User: The target is the protein with UniProt accession B0R6T4.

Target sequence: MARFGVDEAGKGPVLGSMFAAAVAGDPAAVPDGVADSKRLSADRRAELDDRVRASMRVGVAEVPVDRIDDPETDMNTLTVAAQADALGRVVADGMAGYVDAGDVNEQRFGRRVANRVAADVAVTAEHGADDEYDLVAAASIVAKVARDAHVDALAAAFDADIGSGYPSDSTTREFLAAYVREHGELPECARASWQTSRDALGAAEQSALDEF

Starting antibody Fv: VH: EVQLVESGGGLVKPGGSLRLSCAASGFRFSAAWMSWVRQAPGKGLEWVGRIKSMYNGETTDYAAPVQGRFTISRDDSKNTLYLQMNSLKTEDTAVYYCTTEQHDEGYYFVYWGQGTLVTVSS VL: DVQMTQSPSSLSASVGDRVTITCRASQGISSALAWYQQRPGKAPNLLISDASSLDSGVPSRFSGSGSGTDFTLTISTLQPEDFATYYCQQANSFPLTFGQGTKVEIK

Backbone model:
């Protein structure tokens, strides 16, 4: 009795990609401990990701910064497309499952995801689905681990501590400020369409004016 | 059931300031783009500005008449939208509506609050 | 800015009448047009999005048509609850702008 769960990670950060993940298989095969994912260390999350991938079918989709900054779209539409892409890699006709709703209207979000998947699937979208369904919790872990690896790769590429990539992280804001001050522009990993990025550019312009 | 409840309206003199709040419930506020729309007494509807969700970078946009005087903000932990109005003018007198903005097939206002009256008068 | 002009500004009609309200945009907006109903003392309600798509729960007597610059809201058989002011709104570009309104009054 194969079912699926879908979630995403990295919608809110100012740095880097967003990731969607889908997990499919027998719900009884979901590893123990996925429901506690919000209490887990990064190492424990990575361990659970390995176990999920060993016992379940997994699909992952990445949405890079240049797509996030495209003025012709928005994050809610990109989340639908990414969830559908991840889901389409693991499902077959007749499967049913849950997705974490990424928009205000749960039913509309679920229909939009289902409409983008080539297979004939029954999608139920709910807010907080990762708290209610083990397959969605497993998808959340996979997406978070993919996001974590992405952030580590960015830190290595910039040879810098970039923090979590979230606007609320002072390390992230300090990285942005320092990069803009040194180079006069945002790093390529920054979402230019975010207010945090606008603020970093504005602050650097004001400092330059003050010095002149 | 979706509810949007505005508060903070009242009488203020020209040049004064006022802060409006909009308490939201019955939907995932953090995913919503939120707008303010106003209506002067006996007049039509006028878009004031909007703030995108945290998942779309929380950027704001304003109508020209209020640019630089009004500031829209949100607190997702309290499911609350704010409108800070500074340097108020008599032409700012209106009922102010909090509304949700659909944004993926055009920009439409789906859920509306009851409105709160702001009167700017000497 | 895209200016939206509604016609007529007001009209008087009886229950059962067919009512037609027009809206013209100052430049092309494709199908990105919404219609709202506002009863006296109440907040507006969305009726139609994307020129012709009825919002959930809106009675089938309401219909919308048009594209480009010319749009029409039709109420096929006017009911007592339809006496209200109707606004069009262009949903294509910022700033978002409304028509000046059309008041439908009982004859």
């Amino acid at each position: 009795m194969a079912r699926f769960g879908v979630d995403e990670a990295g919608k809110g950060p100012v740095l880097g990609s967003m990731f969607a993940a889908a997990v499919a298989g027998d719900p009884a095969a979901v590893p123990d401990g996925v429901a506690d994912s919000k209490r887990l260390s990064a190492d424990r999350r990575a361990e659970l990701d390995d176990r999920v991938r060993a016992s379940m079918r997994v699909g992952v989709a990445e949405v890079p910064v240049d797509r996030i900054d495209d003025p012709e779209t928005d994050m809610n539409t990109l989340t639908v497309a990414a969830q559908a892409d991840a889901l389409g890699r693991v499902v077959a006709d007749g499967m049913a499952g849950y997705v974490d709703a990424g928009d205000v209207n749960e039913q509309r979000f679920g229909r939009r995801v289902a409409n983008r998947v080539a297979a004939d699937v029954a999608v139920t979208a709910e807010h907080g689905a990762d708290d209610e369904y083990d397959l969605v919790a497993a998808a959340s872990i996979v997406a978070k681990v993919a996001r974590d690896a992405h952030v580590d790769a960015l830190a290595a590429a910039f040879d810098a501590d970039i923090g979590s990539g979230y606007p609320s992280d002072s390390t992230t804001r300090e990285f942005l400020a320092a990069y803009v001050r040194e180079h006069g522009e945002l790093p390529e990993c920054a979402r230019a369409s975010w207010q945090t990025s606008r603020d970093a550019l504005g602050a650097a312009e004001q400092s330059a004016l003050d010095e002149f | 059931e979706v509810q949007l409840v505005e508060s903070g309206g009242g009488l203020v003199k020209p040049g004064g300031s006022l802060r409006l709040s909009c308490a939201a419930s019955g939907f995932r506020f953090s995913a919503a783009w939120m707008s303010w729309v106003r209506q002067a007494p006996g007049k039509g509807l006028e878009w004031v500005g909007r703030i995108k969700s945290m998942y779309n970078g929380e950027t704001t946009d304003y109508a020209a008449p209020v640019q630089g005087r009004f500031t829209i903000s949100r607190d997702d932990s309290k499911n609350t939208l704010y409108l800070q109005m500074n340097s108020l003018k008599t032409e700012d007198t209106a009922v102010y509506y909090c509304t949700t903005e659909q944004h993926d097939e055009g920009y439409y206002f789906v859920y509306w609050g009851q409105g709160t009256l702001v009167t700017v008068s000497s | 800015d895209v200016q939206m002009t509604q016609s007529p500004s007001s009209l008087s009609a009886s229950v059962g009448d067919r009512v037609t309200i027009t809206c013209r945009a100052s430049q092309g907006i494709s199908s990105a047009l919404a219609w709202y109903q506002q009863r006296p003392g109440k907040a507006p309600n969305l009726l139609i999005s994307d020129a012709s798509s009825l919002d959930s729960g809106v009675p089938s007597r309401f219909s919308g048509s048009g594209s480009g610059t010319d749009f029409t809201l039709t109420i096929s058989t006017l009911q007592p609850e339809d006496f209200a002011t109707y606004y069009c709104q262009q949903a294509n570009s910022f700033p978002l702008t409304f028509g000046q309104g059309t008041k439908v009054e009982i004859k």

Advisor: All structures and binding changes discussed here are computed predictions, not experimental observations.

User: Numbering each chain sequentially, what do heavy-chain N56E and G57F do together?

Advisor: They are predicted to weaken binding greatly. In the starting CDR-H2, N56 rests against target M75 and hydrogen-bonds to its backbone, while G57 bonds backbone to backbone with target Q195. The candidate has no reliable pose, so neither mutation can be singled out. The start remains the working design.

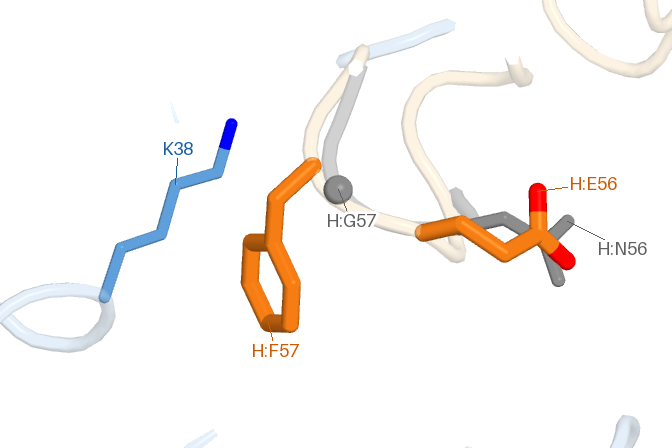
Heavy-chain N56E and G57F near target K38, with the old binder overlaid on the new pose, old side chains gray, new ones orange and target residues blue. Here and below, any dashes link polar atoms that lie close in one sampled model; the description keeps to bonds found in a majority of the models.

User: What about heavy-chain T59E?

Advisor: This mutation is predicted to weaken binding and is dropped. Heavy-chain T59 nestles against target W194, Q195 and R198. A longer, charged glutamate may fit that patch poorly despite the nearby arginine, though its placement is too uncertain to tell.

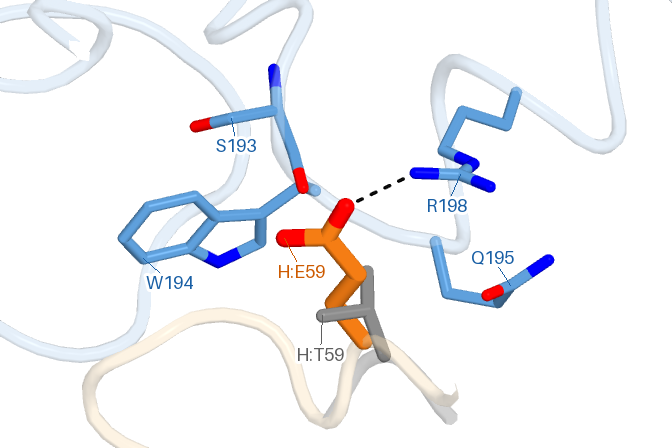
Heavy-chain T59E beside target S193, W194, Q195 and R198.

User: How does heavy-chain N56E fare with H103K?

Advisor: The pair is predicted to strengthen binding, and both enter the working design. In CDR-H3, H103 hydrogen-bonds to target D74 and N76, whereas K103 forms a salt bridge with D74. Heavy-chain E56 keeps the contacts with target M75 and adds a hydrogen bond to the N76 backbone, although it brings a like charge near D74.

The salt bridge is a plausible contributor, but neither mutation is tested alone. Since E56 is tolerated here, G57F becomes the likelier problem in the first candidate.

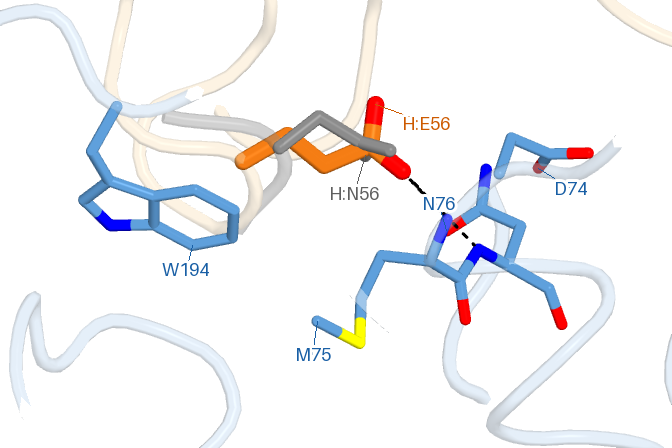
Heavy-chain N56E with target D74, M75, N76 and W194.

User: What does heavy-chain V110D do?

Advisor: It is predicted to weaken binding sharply. This CDR-H3 valine has no persistent contact with the target, and the aspartate candidate cannot be placed reliably, so contacts do not explain the loss.

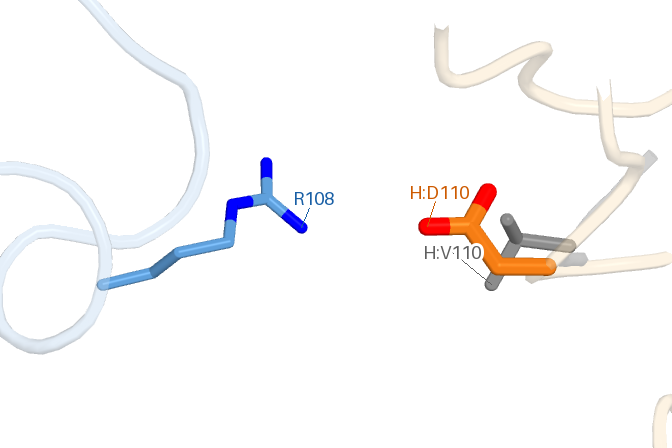
Heavy-chain V110D with target R108.

User: And heavy-chain V110E?

Advisor: Glutamate, too, is predicted to weaken binding greatly, again leaving the pose uncertain. Lengthening the acidic side chain offers no rescue. Perhaps valine supports the base of CDR-H3 in a way that a charged residue cannot.

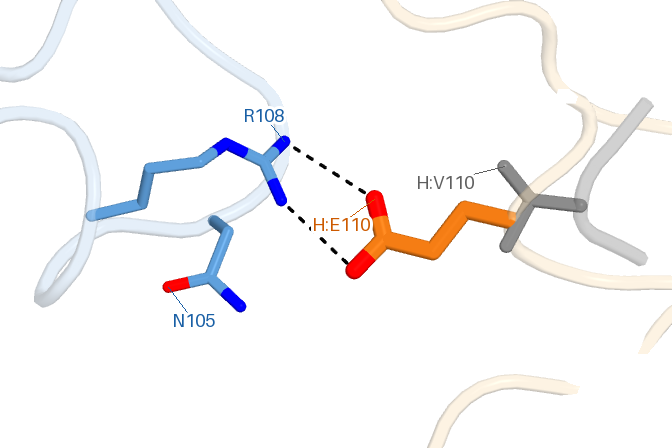
Heavy-chain V110E with target N105 and R108.

User: What happens with heavy-chain V110Q?

Advisor: Binding is predicted to weaken, though less than with the acids, so V110 stays. Like valine, glutamine makes no lasting target contact. Yet heavy-chain K103 loses its salt bridge to target D74, and heavy-chain D104 stops packing against target R108. This suggests an indirect effect on loop shape, with polarity at position 110 unfavorable and negative charge more so.

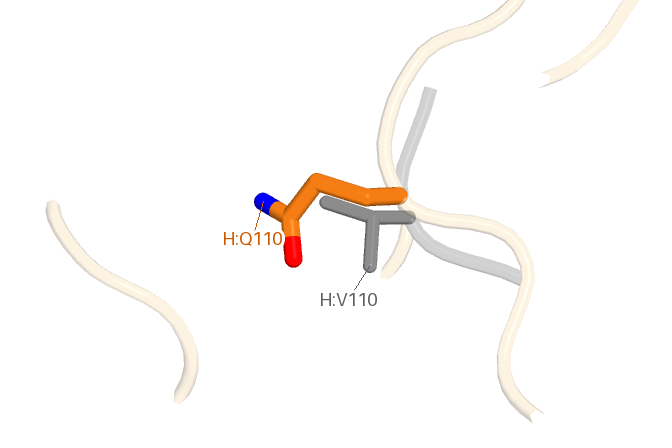
Heavy-chain V110Q, with no target residue close enough to draw.

User: How about heavy-chain D104W?

Advisor: It is predicted to strengthen binding slightly and joins the working design. The CDR-H3 aspartate both touches target R108 and forms a salt bridge with it, while tryptophan keeps only the packing. A broad aromatic ring can lie favorably against arginine, which may make up for the lost charge pair.

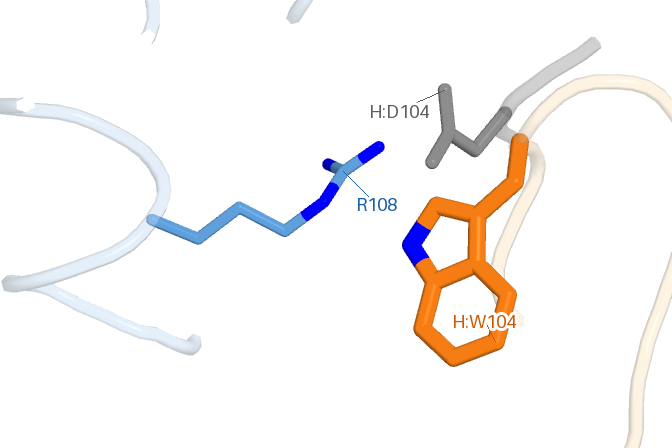
Heavy-chain D104W beside target R108.

User: In CDR-H1, what does heavy-chain A31I do?

Advisor: Isoleucine is predicted to weaken binding and is not kept. Alanine only grazes target N76, D103 and V104, whereas isoleucine presses against D103, V104 and H127. Elsewhere, however, heavy-chain E56 loses its packing against target D74, and heavy-chain T59 loses its bond to the target Q195 backbone and its packing against R198. Accommodating the branched side chain may cost CDR-H2 part of its fit.

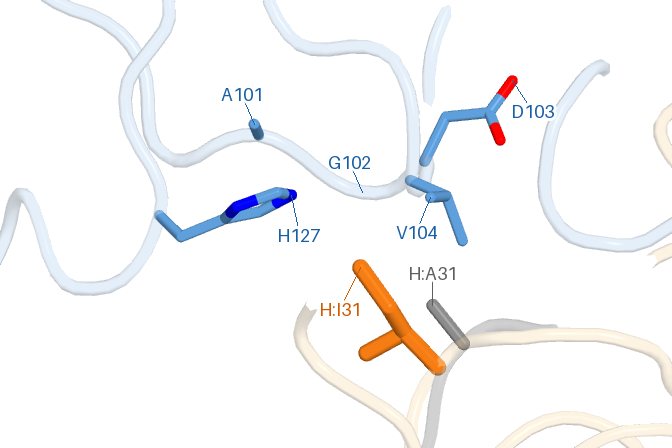
Heavy-chain A31I with target A101, G102, D103, V104 and H127.

User: And heavy-chain A31Q?

Advisor: Predicted binding is essentially unchanged. Glutamine reaches beyond alanine to hydrogen-bond with target H127 and the A101 backbone, and it lies against D103. Meanwhile, heavy-chain T59 gives up contacts with target Q195 and R198, and heavy-chain D61 loses its salt bridge to that arginine. Gains and losses may cancel, and the working design keeps alanine.

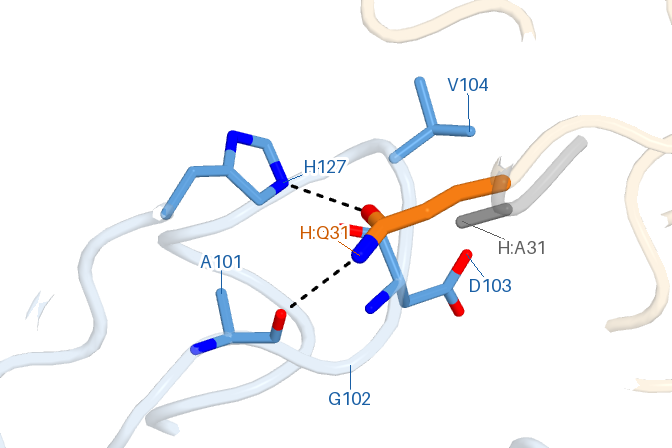
Heavy-chain A31Q near target A101, G102, D103, V104 and H127.

User: What about heavy-chain A31N?

Advisor: This candidate is predicted to bind about as well as the working design and is not adopted. Asparagine hydrogen-bonds to the target D103 backbone and sits against D103 and V104. These closer contacts bring no clear benefit, possibly because they only repay the cost of taking a polar amide out of water.

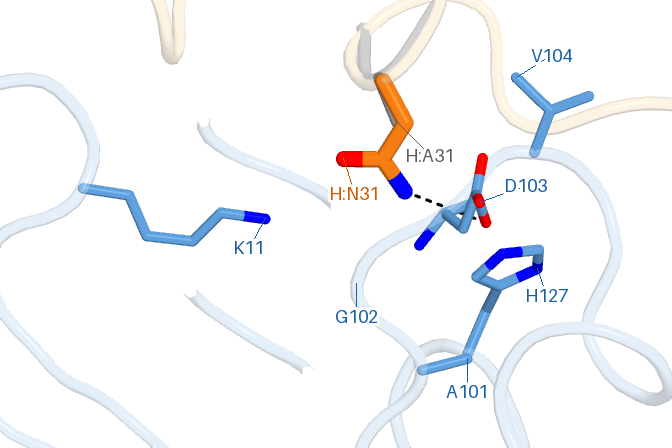
Heavy-chain A31N with target K11, A101 through V104, and H127.

User: How does heavy-chain A31Y compare?

Advisor: Tyrosine is predicted to strengthen binding, and the working design takes it. Where alanine only skims the surface, tyrosine spreads across target G102, D103, V104 and H127 and hydrogen-bonds to the A101 backbone. The CDR-H2 contacts survive, unlike with isoleucine or glutamine. The flat ring seems to cover these target loops without unsettling the rest of the interface.

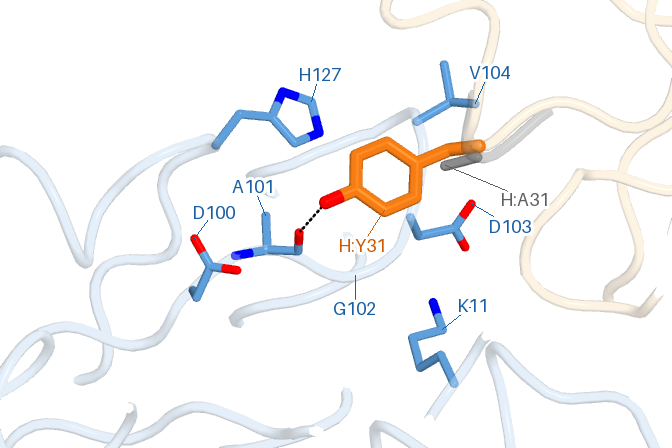
Heavy-chain A31Y with target K11, D100 through V104, and H127.

User: What is the effect of heavy-chain Y55D?

Advisor: Little change in binding is predicted, so Y55 stays. This CDR-H2 tyrosine leans on target K11, and aspartate keeps that contact while adding a salt bridge. However, heavy-chain Y31 and T59 lose their hydrogen bonds to the backbones of target A101 and Q195, respectively, which may offset the new charge pair.

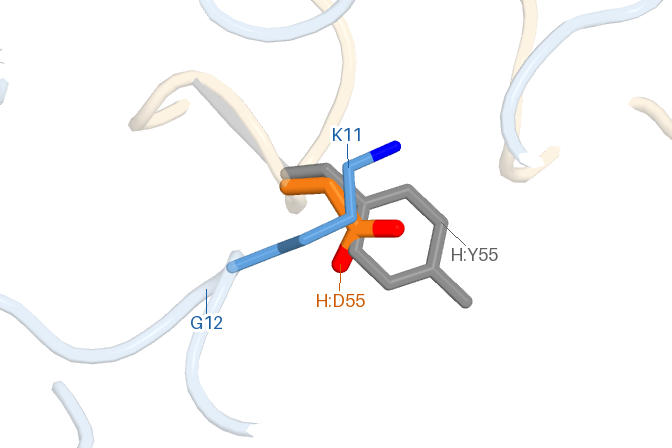
Heavy-chain Y55D beside target K11 and G12.

User: And heavy-chain Y31L?

Advisor: Binding is predicted to stay about level, and Y31 is retained. Of tyrosine's contacts, leucine keeps only target H127. Other contacts rearrange, with heavy-chain W33 settling against target D74 and heavy-chain Q102 against target V104. These may compensate, so tyrosine's hydrogen bond does not appear essential.

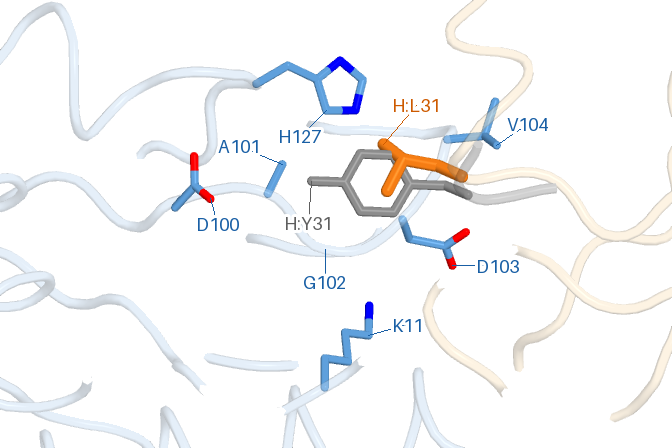
Heavy-chain Y31L with target K11, D100 through V104, and H127.

User: What does heavy-chain K103R do?

Advisor: It leaves predicted binding about the same, and lysine stays. Both side chains lie against target D74 and form a salt bridge with it, suggesting that positive charge matters more here than exact shape.

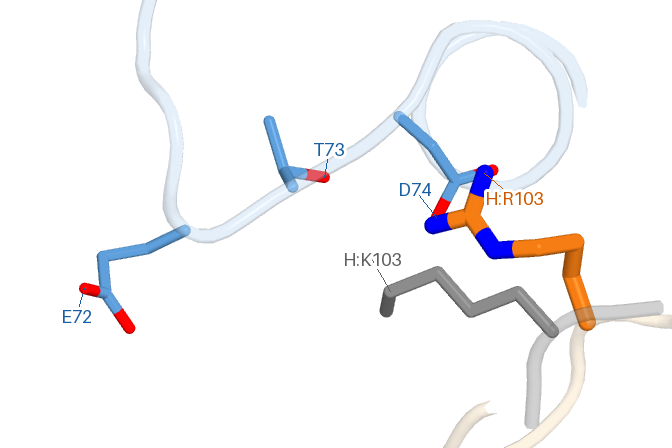
Heavy-chain K103R beside target E72, T73 and D74.

User: Which design comes out best overall?

Advisor: It is the working design carrying heavy-chain A31Y, N56E, H103K and D104W, with the light-chain sequence unchanged. Together, these mutations are predicted to strengthen binding greatly over the start, with moderate confidence in the modelled interface.

Final design: VH: EVQLVESGGGLVKPGGSLRLSCAASGFRFSYAWMSWVRQAPGKGLEWVGRIKSMYEGETTDYAAPVQGRFTISRDDSKNTLYLQMNSLKTEDTAVYYCTTEQKWEGYYFVYWGQGTLVTVSS VL: DVQMTQSPSSLSASVGDRVTITCRASQGISSALAWYQQRPGKAPNLLISDASSLDSGVPSRFSGSGSGTDFTLTISTLQPEDFATYYCQQANSFPLTFGQGTKVEIK

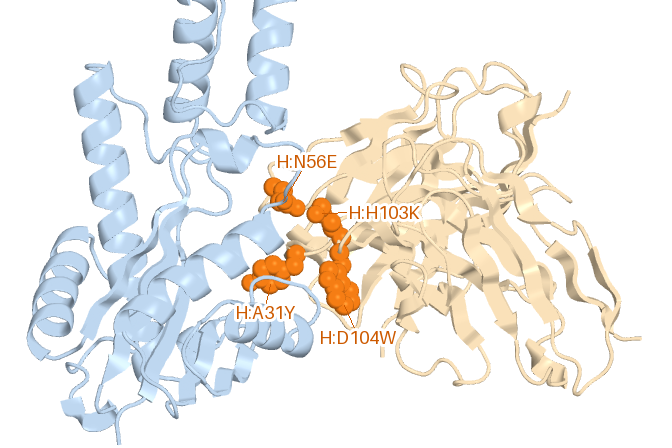
The whole final complex, with the target pale blue, the binder pale orange and side chains that differ from the start as orange spheres.

User: What does this target want from a binder?

Advisor: The predictions favor an interface carried by the heavy-chain loops. In CDR-H1, they favor tyrosine at 31 across target A101 to V104 and H127, with leucine comparable and heavy-chain F27 and R28 packing alongside. In CDR-H3, they favor lysine or arginine at 103 facing target D74. Tryptophan at heavy-chain 104 has a slight edge, although its contact with target R108 is not consistently present.

In CDR-H2, tyrosine or aspartate at 55 suits target K11, and glutamate at 56 fits against target M75, at least together with heavy-chain K103. Heavy-chain G57 and T59, with framework T60 and D61, hold the target patch around Q195 and R198, largely through hydrogen bonds involving backbone atoms.

The heavy-chain choices to avoid are isoleucine at 31, glutamate at 59, probably phenylalanine at 57, and an acid or glutamine in place of V110. Added contacts are best judged alongside what the rest of the interface gives up.